Target, a CHY-type domain-containing protein from the Terrabacteria group: MSIVPDDRPRVLGPVVDDMTRCVHYQGPTDIIAIRFACCGEYYPCHRCHEETVKHATQQWAAHERDRRAILCGACGHELTIAEYFAATACPRCSALFNERCALHREHYFQLDRS

Starting nanobody binder, numbered sequentially along its chain: EVQLVESGGGLVQPGGSLRLSCAASGFTFSSYDMSWVRQAPGKGLEWIGRIPSNGIAVYNPSLKSLVTISRDNSKNTLYLQMNSLRAEDTATYYCAKDSPRSGYYYNYLEGIDYWGQGTTVTVSS

Predicted structure:
Amino acid sequence: MSIVPDDRPRVLGPVVDDMTRCVHYQGPTDIIAIRFACCGEYYPCHRCHEETVKHATQQWAAHERDRRAILCGACGHELTIAEYFAATACPRCSALFNERCALHREHYFQLDRS
Amino acid sequence: EVQLVESGGGLVQPGGSLRLSCAASGFTFSSYDMSWVRQAPGKGLEWIGRIPSNGIAVYNPSLKSLVTISRDNSKNTLYLQMNSLRAEDTATYYCAKDSPRSGYYYNYLEGIDYWGQGTTVTVSS
Repeated sequence: MSIVPDDRPRVLGPVVDDMTRCVHYQGPTDIIAIRFACCGEYYPCHRCHEETVKHATQQWAAHERDRRAILCGACGHELTIAEYFAATACPRCSALFNERCALHREHYFQLDRS
Repeated sequence: EVQLVESGGGLVQPGGSLRLSCAASGFTFSSYDMSWVRQAPGKGLEWIGRIPSNGIAVYNPSLKSLVTISRDNSKNTLYLQMNSLRAEDTATYYCAKDSPRSGYYYNYLEGIDYWGQGTTVTVSS
């Protein structure tokens, strides 16, 4: 391994810029990518994953919220699921996250429902 | 020396199927992502898909239903299965070695550091 060191994980799918915006979501706060439980790779959104892979999407389980699965595209910081659920902005760089992402958490994460 | 040698191209009728192979040598095949790229006559390069060593491929959405990428790390071989071929699938098909993963890419072709010479597929009745 001799490629330039970089602790920012790769992001797959039809991204459009360095802040992980994609063809589906291009607003100023659309700056996160999600690591998918089924394959371990980051994608900007569930549509990016669904369009580019052939396997079924799996949610992170409710007991896995200590796993790092959210990437801030502004600075490269990775958040745990628990940290992401509690945040409106990146804890490292203060970049704002899209408030409407909470409406789509079930694409990625099993919610606590009994 | 890195070498990528594609084979399996040729003439096929519309609706037909074809399986391309790429024999790789000169590097530790199982350590790298591999890609298929094609170029139709008079057109630019079109990325088909990428397959990491774990075998879970990522595809160009416009081609996903047409192709399946696989690899056999024990044989240093990359494969492209194409089904239901159409005249617009006529192209030269290239096997490509991606650079080791680092940083962030939004242009799938920018990570490619070695290319094969290509194999030509012609879809015609």

All structures and outcomes here are predictions, with no measurement of affinity behind them.

## Variant 1

What happens with P to L at position 52 and Y to H at position 108? Binder P52, in CDR2, only grazes target R10, while Y108, in CDR3, rests against target G13.

Result: The variant ranks higher and becomes the running best. The binder shifts, L52 meets target R10 and E41, and binder N54 gains a hydrogen bond to E41. H108 has no lasting contact, so the longer reach of leucine is the likelier cause, though neither substitution is tested alone.

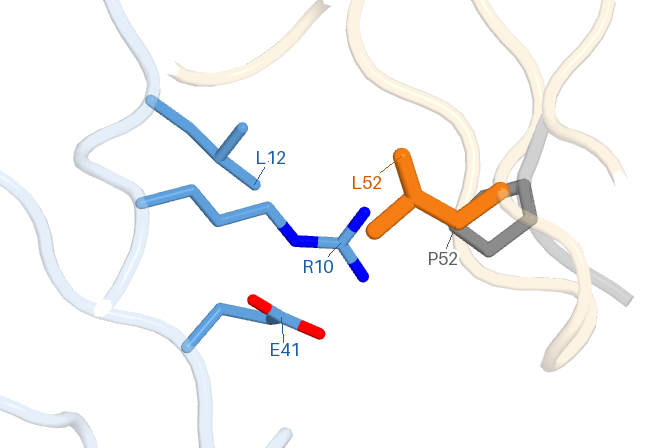
P to L at position 52 near target R10, L12 and E41, with the old side chain gray, the new one orange and target residues blue. Each close-up shows one of several predicted models, with close polar atoms joined by dashes; the text counts only contacts that most of the models share.

## Variant 2

Binder N107 and H108, both in CDR3, have no lasting target contact. How does the design fare with N to Y at position 107 and H to G at position 108?

Result: The modelled interface improves, and both substitutions carry forward. Y107 lies against target G13 and P14, while G108 stays free. The pose shifts again, bringing binder V58 onto target L12 and binder Y106 onto target R10 and L12. A flat ring plausibly suits the shallow glycine-proline surface.

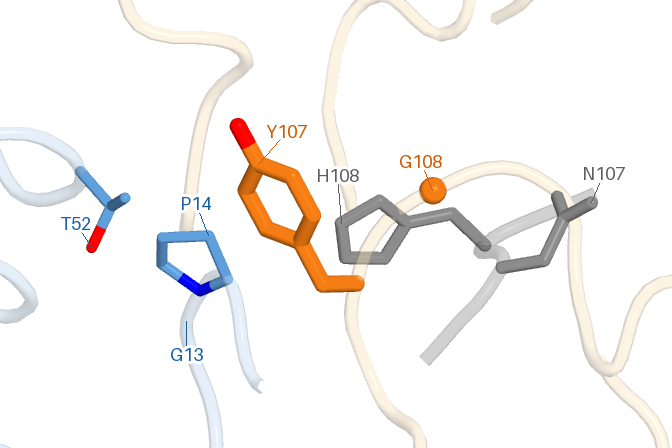
N to Y at position 107 and H to G at position 108 near target G13, P14 and T52, with the old binder overlaid on the new pose.

## Variant 3

Binder D33 forms a salt bridge with target R10, L52 and Y106 both touch target R10 and L12, and Y59 shares a backbone hydrogen bond with target T52. What follows from D to E at position 33, L to P at position 52, Y to L at position 59 and Y to F at position 106?

Result: The variant scores far below the running best and cannot be placed reliably. Disturbing several partners of target R10 together may be responsible.

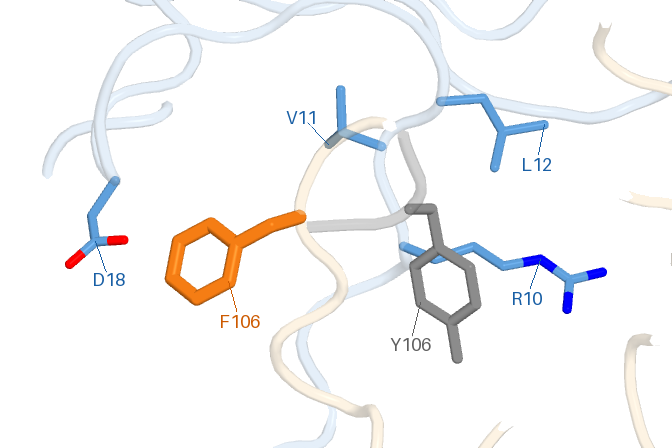
Y to F at position 106, overlaid on the earlier pose near target R10, V11 and L12.

## Variant 4

Binder L52 touches target R10, L12 and E41, while binder N54, I56 and Y107 meet target E41, C39 and the G13-P14 pair, respectively. What comes of L to P at position 52, N to S at position 54, I to V at position 56 and Y to N at position 107?

Result: It ranks much lower. P52 and V56 only brush the target, S54 and N107 lose contact, and binder Y106 leaves target R10 and L12 as the pose shifts. Together, the smaller side chains probably leave too little surface in contact.

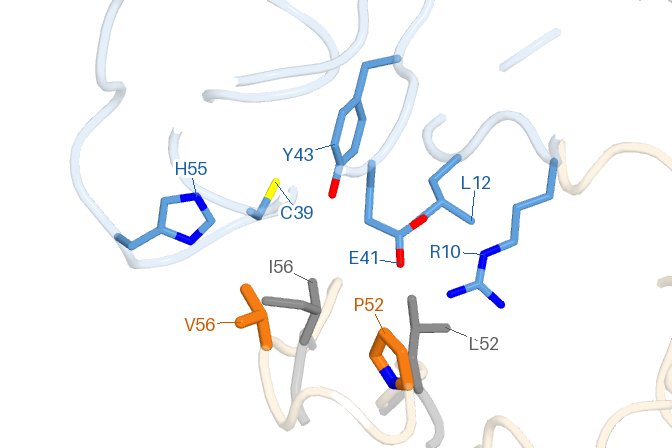
L to P at position 52 and I to V at position 56 near target R10, C39 and E41.

## Variant 5

What is the effect of V to T at position 58 with Y to N at position 107? Binder V58 sits against target L12 and Y43, and Y107 covers target G13 and P14.

Result: The modelled interface deteriorates. T58 keeps target Y43 but loses L12, and N107 merely skims target G13 and V15. Small polar side chains seem a poor match for these nonpolar surfaces.

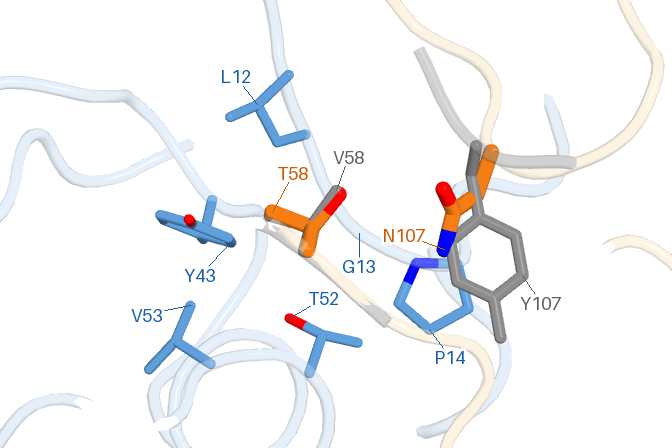
V to T at position 58 and Y to N at position 107 near target L12, G13, P14 and Y43.

## Variant 6

Binder L52 adjoins target R10, L12 and E41, and Y104 touches target V15 and D17, while binder R101 and G103 lack steady contacts. How do L to D at position 52, R to G at position 101, G to R at position 103 and Y to L at position 104 fare?

Result: The design ranks far lower, with no dependable pose. An aspartate near target E41 could be repelled, and moving a glycine could reshape CDR3.

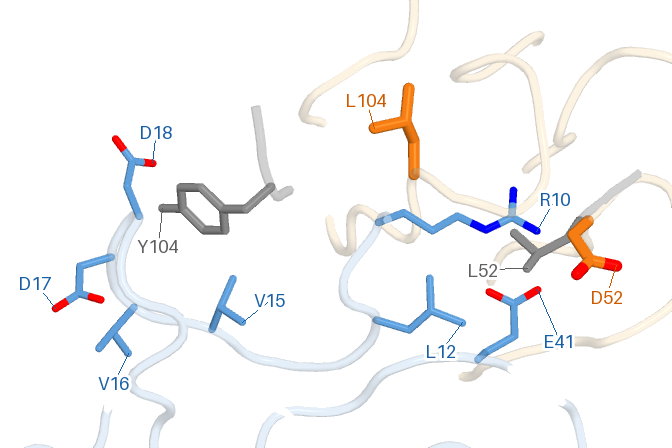
Y to L at position 104 and L to D at position 52, overlaid on the earlier pose near target R10, V15, D17 and E41.

## Variant 7

What about V to Q at position 58 and R to E at position 101? Binder V58 contacts target L12 and Y43, whereas R101 has no steady partner.

Result: The modelled interface deteriorates sharply, leaving the binder's placement uncertain. Glutamine may be too long and polar for the valine's niche, although the charge reversal in CDR3 could also matter.

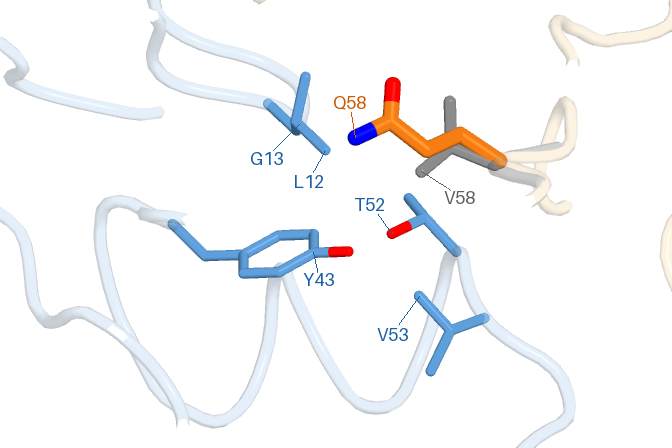
V to Q at position 58, overlaid on the earlier pose near target L12 and Y43.

## Variant 8

Binder L52 lies among target R10, L12 and E41, and binder R101 makes no lasting contact. Where do L to H at position 52 and R to W at position 101 leave the design?

Result: It scores far below the running best, and no trustworthy pose emerges. Histidine's polar ring may fit poorly in place of leucine, but its effect cannot be separated from tryptophan's.

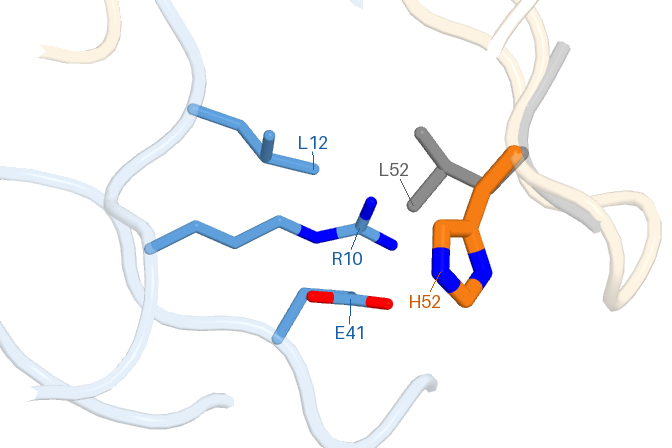
L to H at position 52 near target R10, L12 and E41.

## Variant 9

What follows from D to Y at position 33 and Y to F at position 104? Binder D33, in CDR1, pairs with the positive charge of target R10, and Y104 rests on target V15 and D17.

Result: The variant ranks much lower and has no reliable placement. Tyrosine cannot form the salt bridge, which is a plausible cause, though the hydroxyl lost at position 104 may contribute.

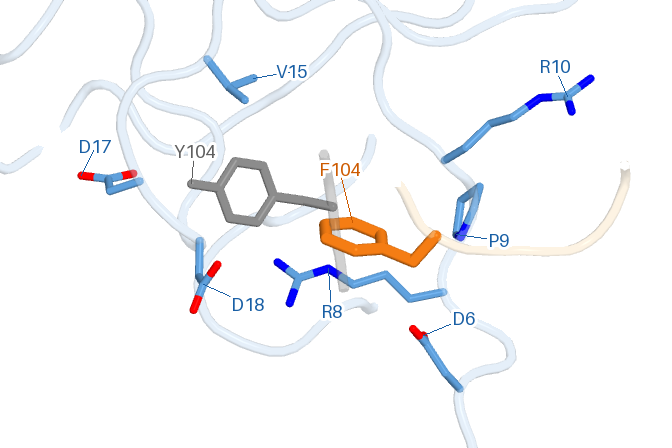
Y to F at position 104, overlaid on the earlier pose near target R8, V15, D17 and D18.

## Variant 10

Binder S31 has no steady contact, while L52, N54 and I56 together cover target R10, L12, E41 and C39. What happens with S to E at position 31, L to Y at position 52, N to P at position 54 and I to V at position 56?

Result: The modelled interface deteriorates greatly, and the pose is unresolved. A bulky ring and a backbone-restricting proline may together distort CDR2.

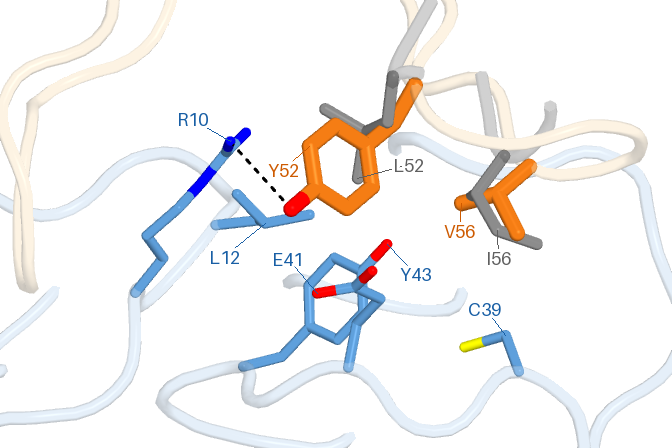
L to Y at position 52 and I to V at position 56 near target R10, L12, C39 and E41.

## Variant 11

What if L to Y at position 52, N to P at position 54 and I to V at position 56 come instead with E to Y at position 110? The original CDR2 residues cover target R10, L12, E41 and C39, and binder E110 has no steady partner.

Result: This variant ranks lower than the running best. Y52 keeps target R10 and L12, V56 moves to target E41, and Y110 stays free. P54 loses the hydrogen bond to E41 and binder Y106 loses its packing, which may outweigh a new bond between the binder's S53 backbone and target R10.

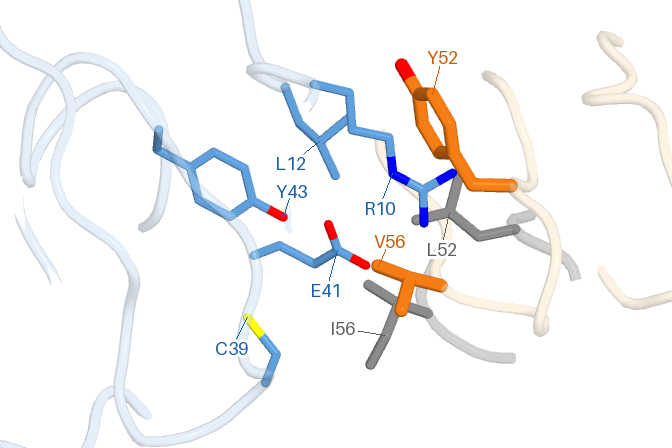
L to Y at position 52 and I to V at position 56 beside target R10, L12, C39 and E41.

## Variant 12

Binder I56 leans on target C39, and binder R101 has no lasting contact. How does the design respond to I to R at position 56 and R to Y at position 101?

Result: It scores far below the running best, without a credible pose. A long, charged arginine may not suit the small contact at target C39. However, every variant that replaces R101 falls steeply, so an indirect role for that residue remains possible.

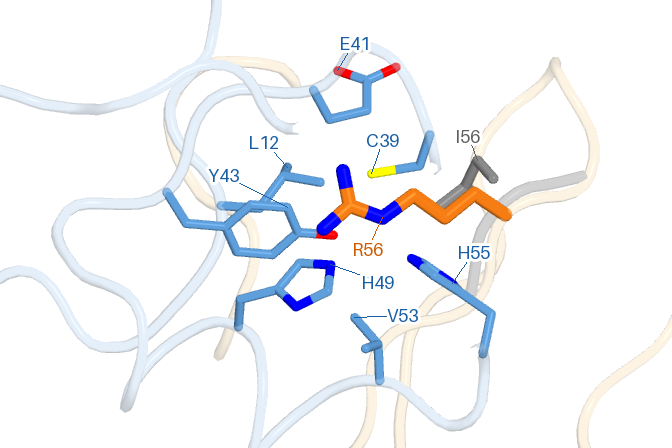
I to R at position 56, overlaid on the earlier pose near target C39, E41 and H55.

## Variant 13

What do L to D at position 52 and Y to Q at position 59 bring? Binder L52 touches target R10, L12 and E41, while Y59 lies against target K54 and bonds backbone to backbone with target T52.

Result: The variant ranks far lower, and its placement is unreliable. Aspartate gives up nonpolar surface and puts a negative charge near target E41. Glutamine could keep the backbone bond, but probably not the ring's packing.

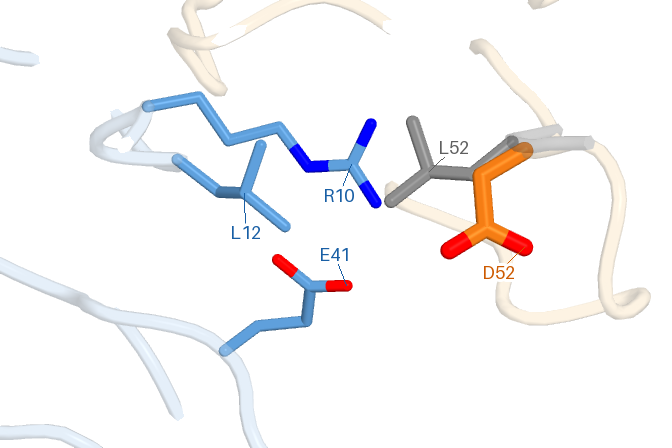
L to D at position 52, overlaid on the earlier pose near target R10, L12 and E41.

## Variant 14

Binder L52 reaches target R10, L12 and E41, and Y107 covers target G13 and P14. What is the effect of L to I at position 52 and Y to L at position 107?

Result: The modelled interface deteriorates. I52 retains only target R10, while L107 keeps target G13 and P14 and adds T52. Shape seems to matter beyond hydrophobicity: isoleucine branches closer to the backbone than leucine, and leucine lacks tyrosine's flat face.

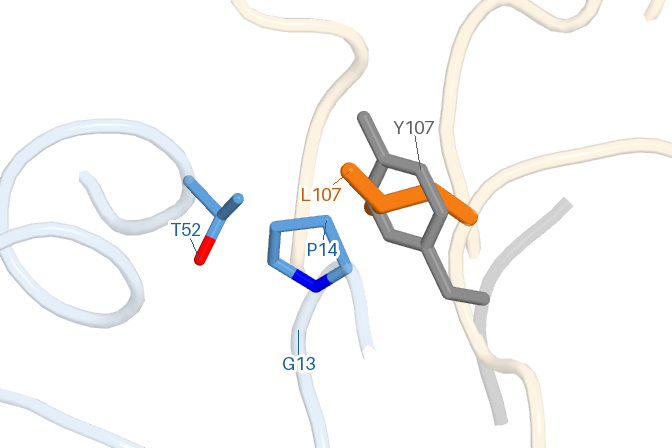
Y to L at position 107 near target G13, P14 and T52.

## Variant 15

Binder L52, I56, Y59 and Y104 have target partners that include R10, C39, K54 and V15, respectively. What comes of L to V at position 52, I to T at position 56, Y to R at position 59 and Y to K at position 104?

Result: The design scores far below the running best and finds no convincing pose. Shortening aliphatic side chains while trading rings for charges probably removes packing across the interface.

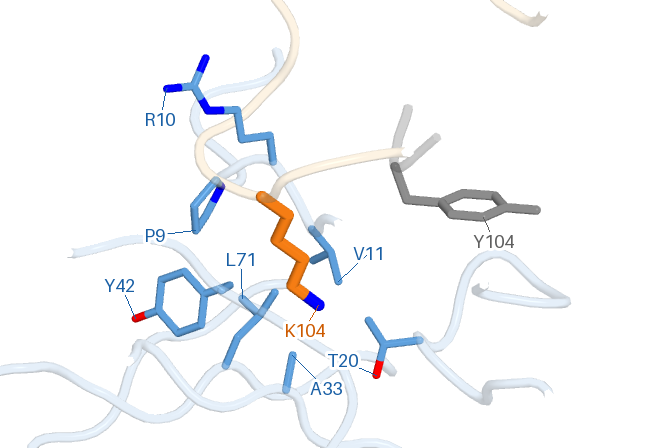
Y to K at position 104, overlaid on the earlier pose near target P9, V11 and T20.

## Variant 16

Binder N54 hydrogen-bonds to target E41 and I56 touches target C39, while binder S102 and Y105 lack steady contacts. What happens with N to S at position 54, I to V at position 56, S to G at position 102 and Y to L at position 105?

Result: The variant ranks higher and becomes the running best. L105 reaches target V15, and binder Y104 gains packing against target V11 and a hydrogen bond to the target's D18 backbone. V56 keeps target C39, S54 and G102 have no steady partner, and binder V58 leaves target L12. A better-seated CDR3 may outweigh the lost contacts, though no single substitution can be credited.

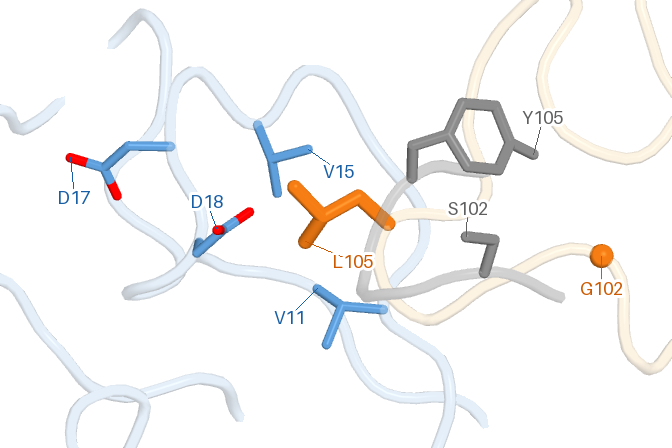
Y to L at position 105 and S to G at position 102 near target V11, V15, D17 and D18.

## Variant 17

Binder L52 now rests on target E41 and L105 on target V15, while binder F29 and P100 make no lasting contact. How do F to I at position 29, L to Y at position 52, P to S at position 100 and L to Y at position 105 fare?

Result: The modelled interface deteriorates severely, with no dependable placement. Tyrosines may crowd the leucine sites, and the other substitutions could alter loop shape.

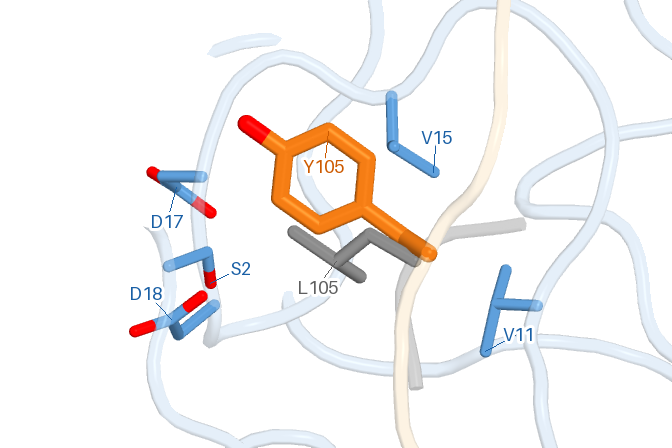
L to Y at position 105 near target V11, V15, D17 and D18.

## Variant 18

What follows from L to G at position 52 and Y to R at position 107? Binder L52 contacts target E41, and Y107 lies over target G13 and P14.

Result: The variant ranks much lower, and its pose is uncertain. Glycine removes the side chain and arginine brings charge to an uncharged patch, so either could be responsible.

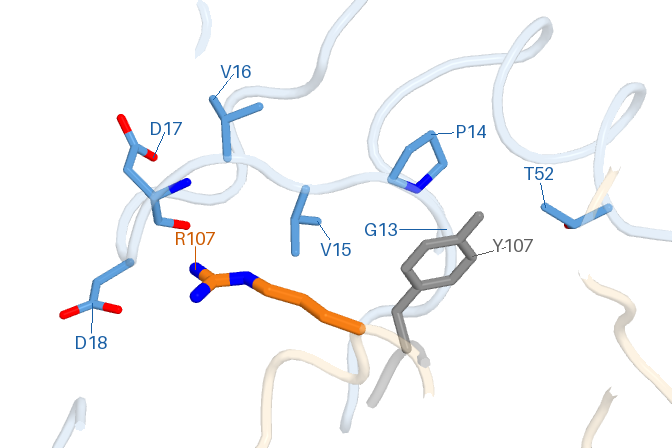
Y to R at position 107, overlaid in close-up with target G13, P14 and T52.

## What this target wants

The best design overall is variant 16: EVQLVESGGGLVQPGGSLRLSCAASGFTFSSYDMSWVRQAPGKGLEWIGRILSSGVAVYNPSLKSLVTISRDNSKNTLYLQMNSLRAEDTATYYCAKDSPRGGYLYYGLEGIDYWGQGTTVTVSS

It carries L52, S54, V56, G102, L105, Y107 and G108 in place of the starting residues. It ranks far above the start, and its interface is predicted with moderate confidence.

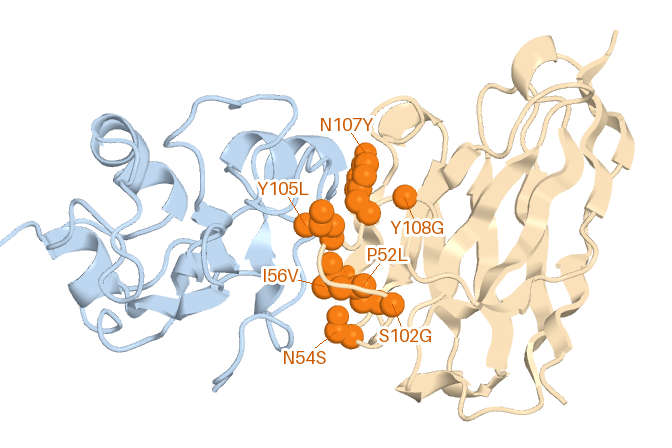
The whole final complex, with the target pale blue, the binder pale orange and side chains that differ from the start as orange spheres.

The predictions favor a binder that covers the target's loop residues from R8 to T20 with aromatic and aliphatic CDR3 side chains. Binder Y104 meets target R8, V11, D18 and T20, L105 meets target V15, Y106 meets target R10 and L12, and Y107 covers target G13 and P14. Both Y104 and Y106 also form backbone hydrogen bonds with target V11.

Elsewhere on the binder, they favor aspartate at position 33 opposite target R10, leucine at position 52, and valine or isoleucine at position 56 against target C39. The hydrogen bond from position 54 appears dispensable. Binder Y59 and framework residues P61, K64, V67 and T68 hold the target's E50 to K54 stretch, though no variant tests those framework positions.

The predictions disfavor replacing binder L52 or Y107, giving up the D33 salt bridge, and placing polar or charged side chains at positions 56 and 58. Because every variant combines substitutions, these preferences are inferences from recurring patterns.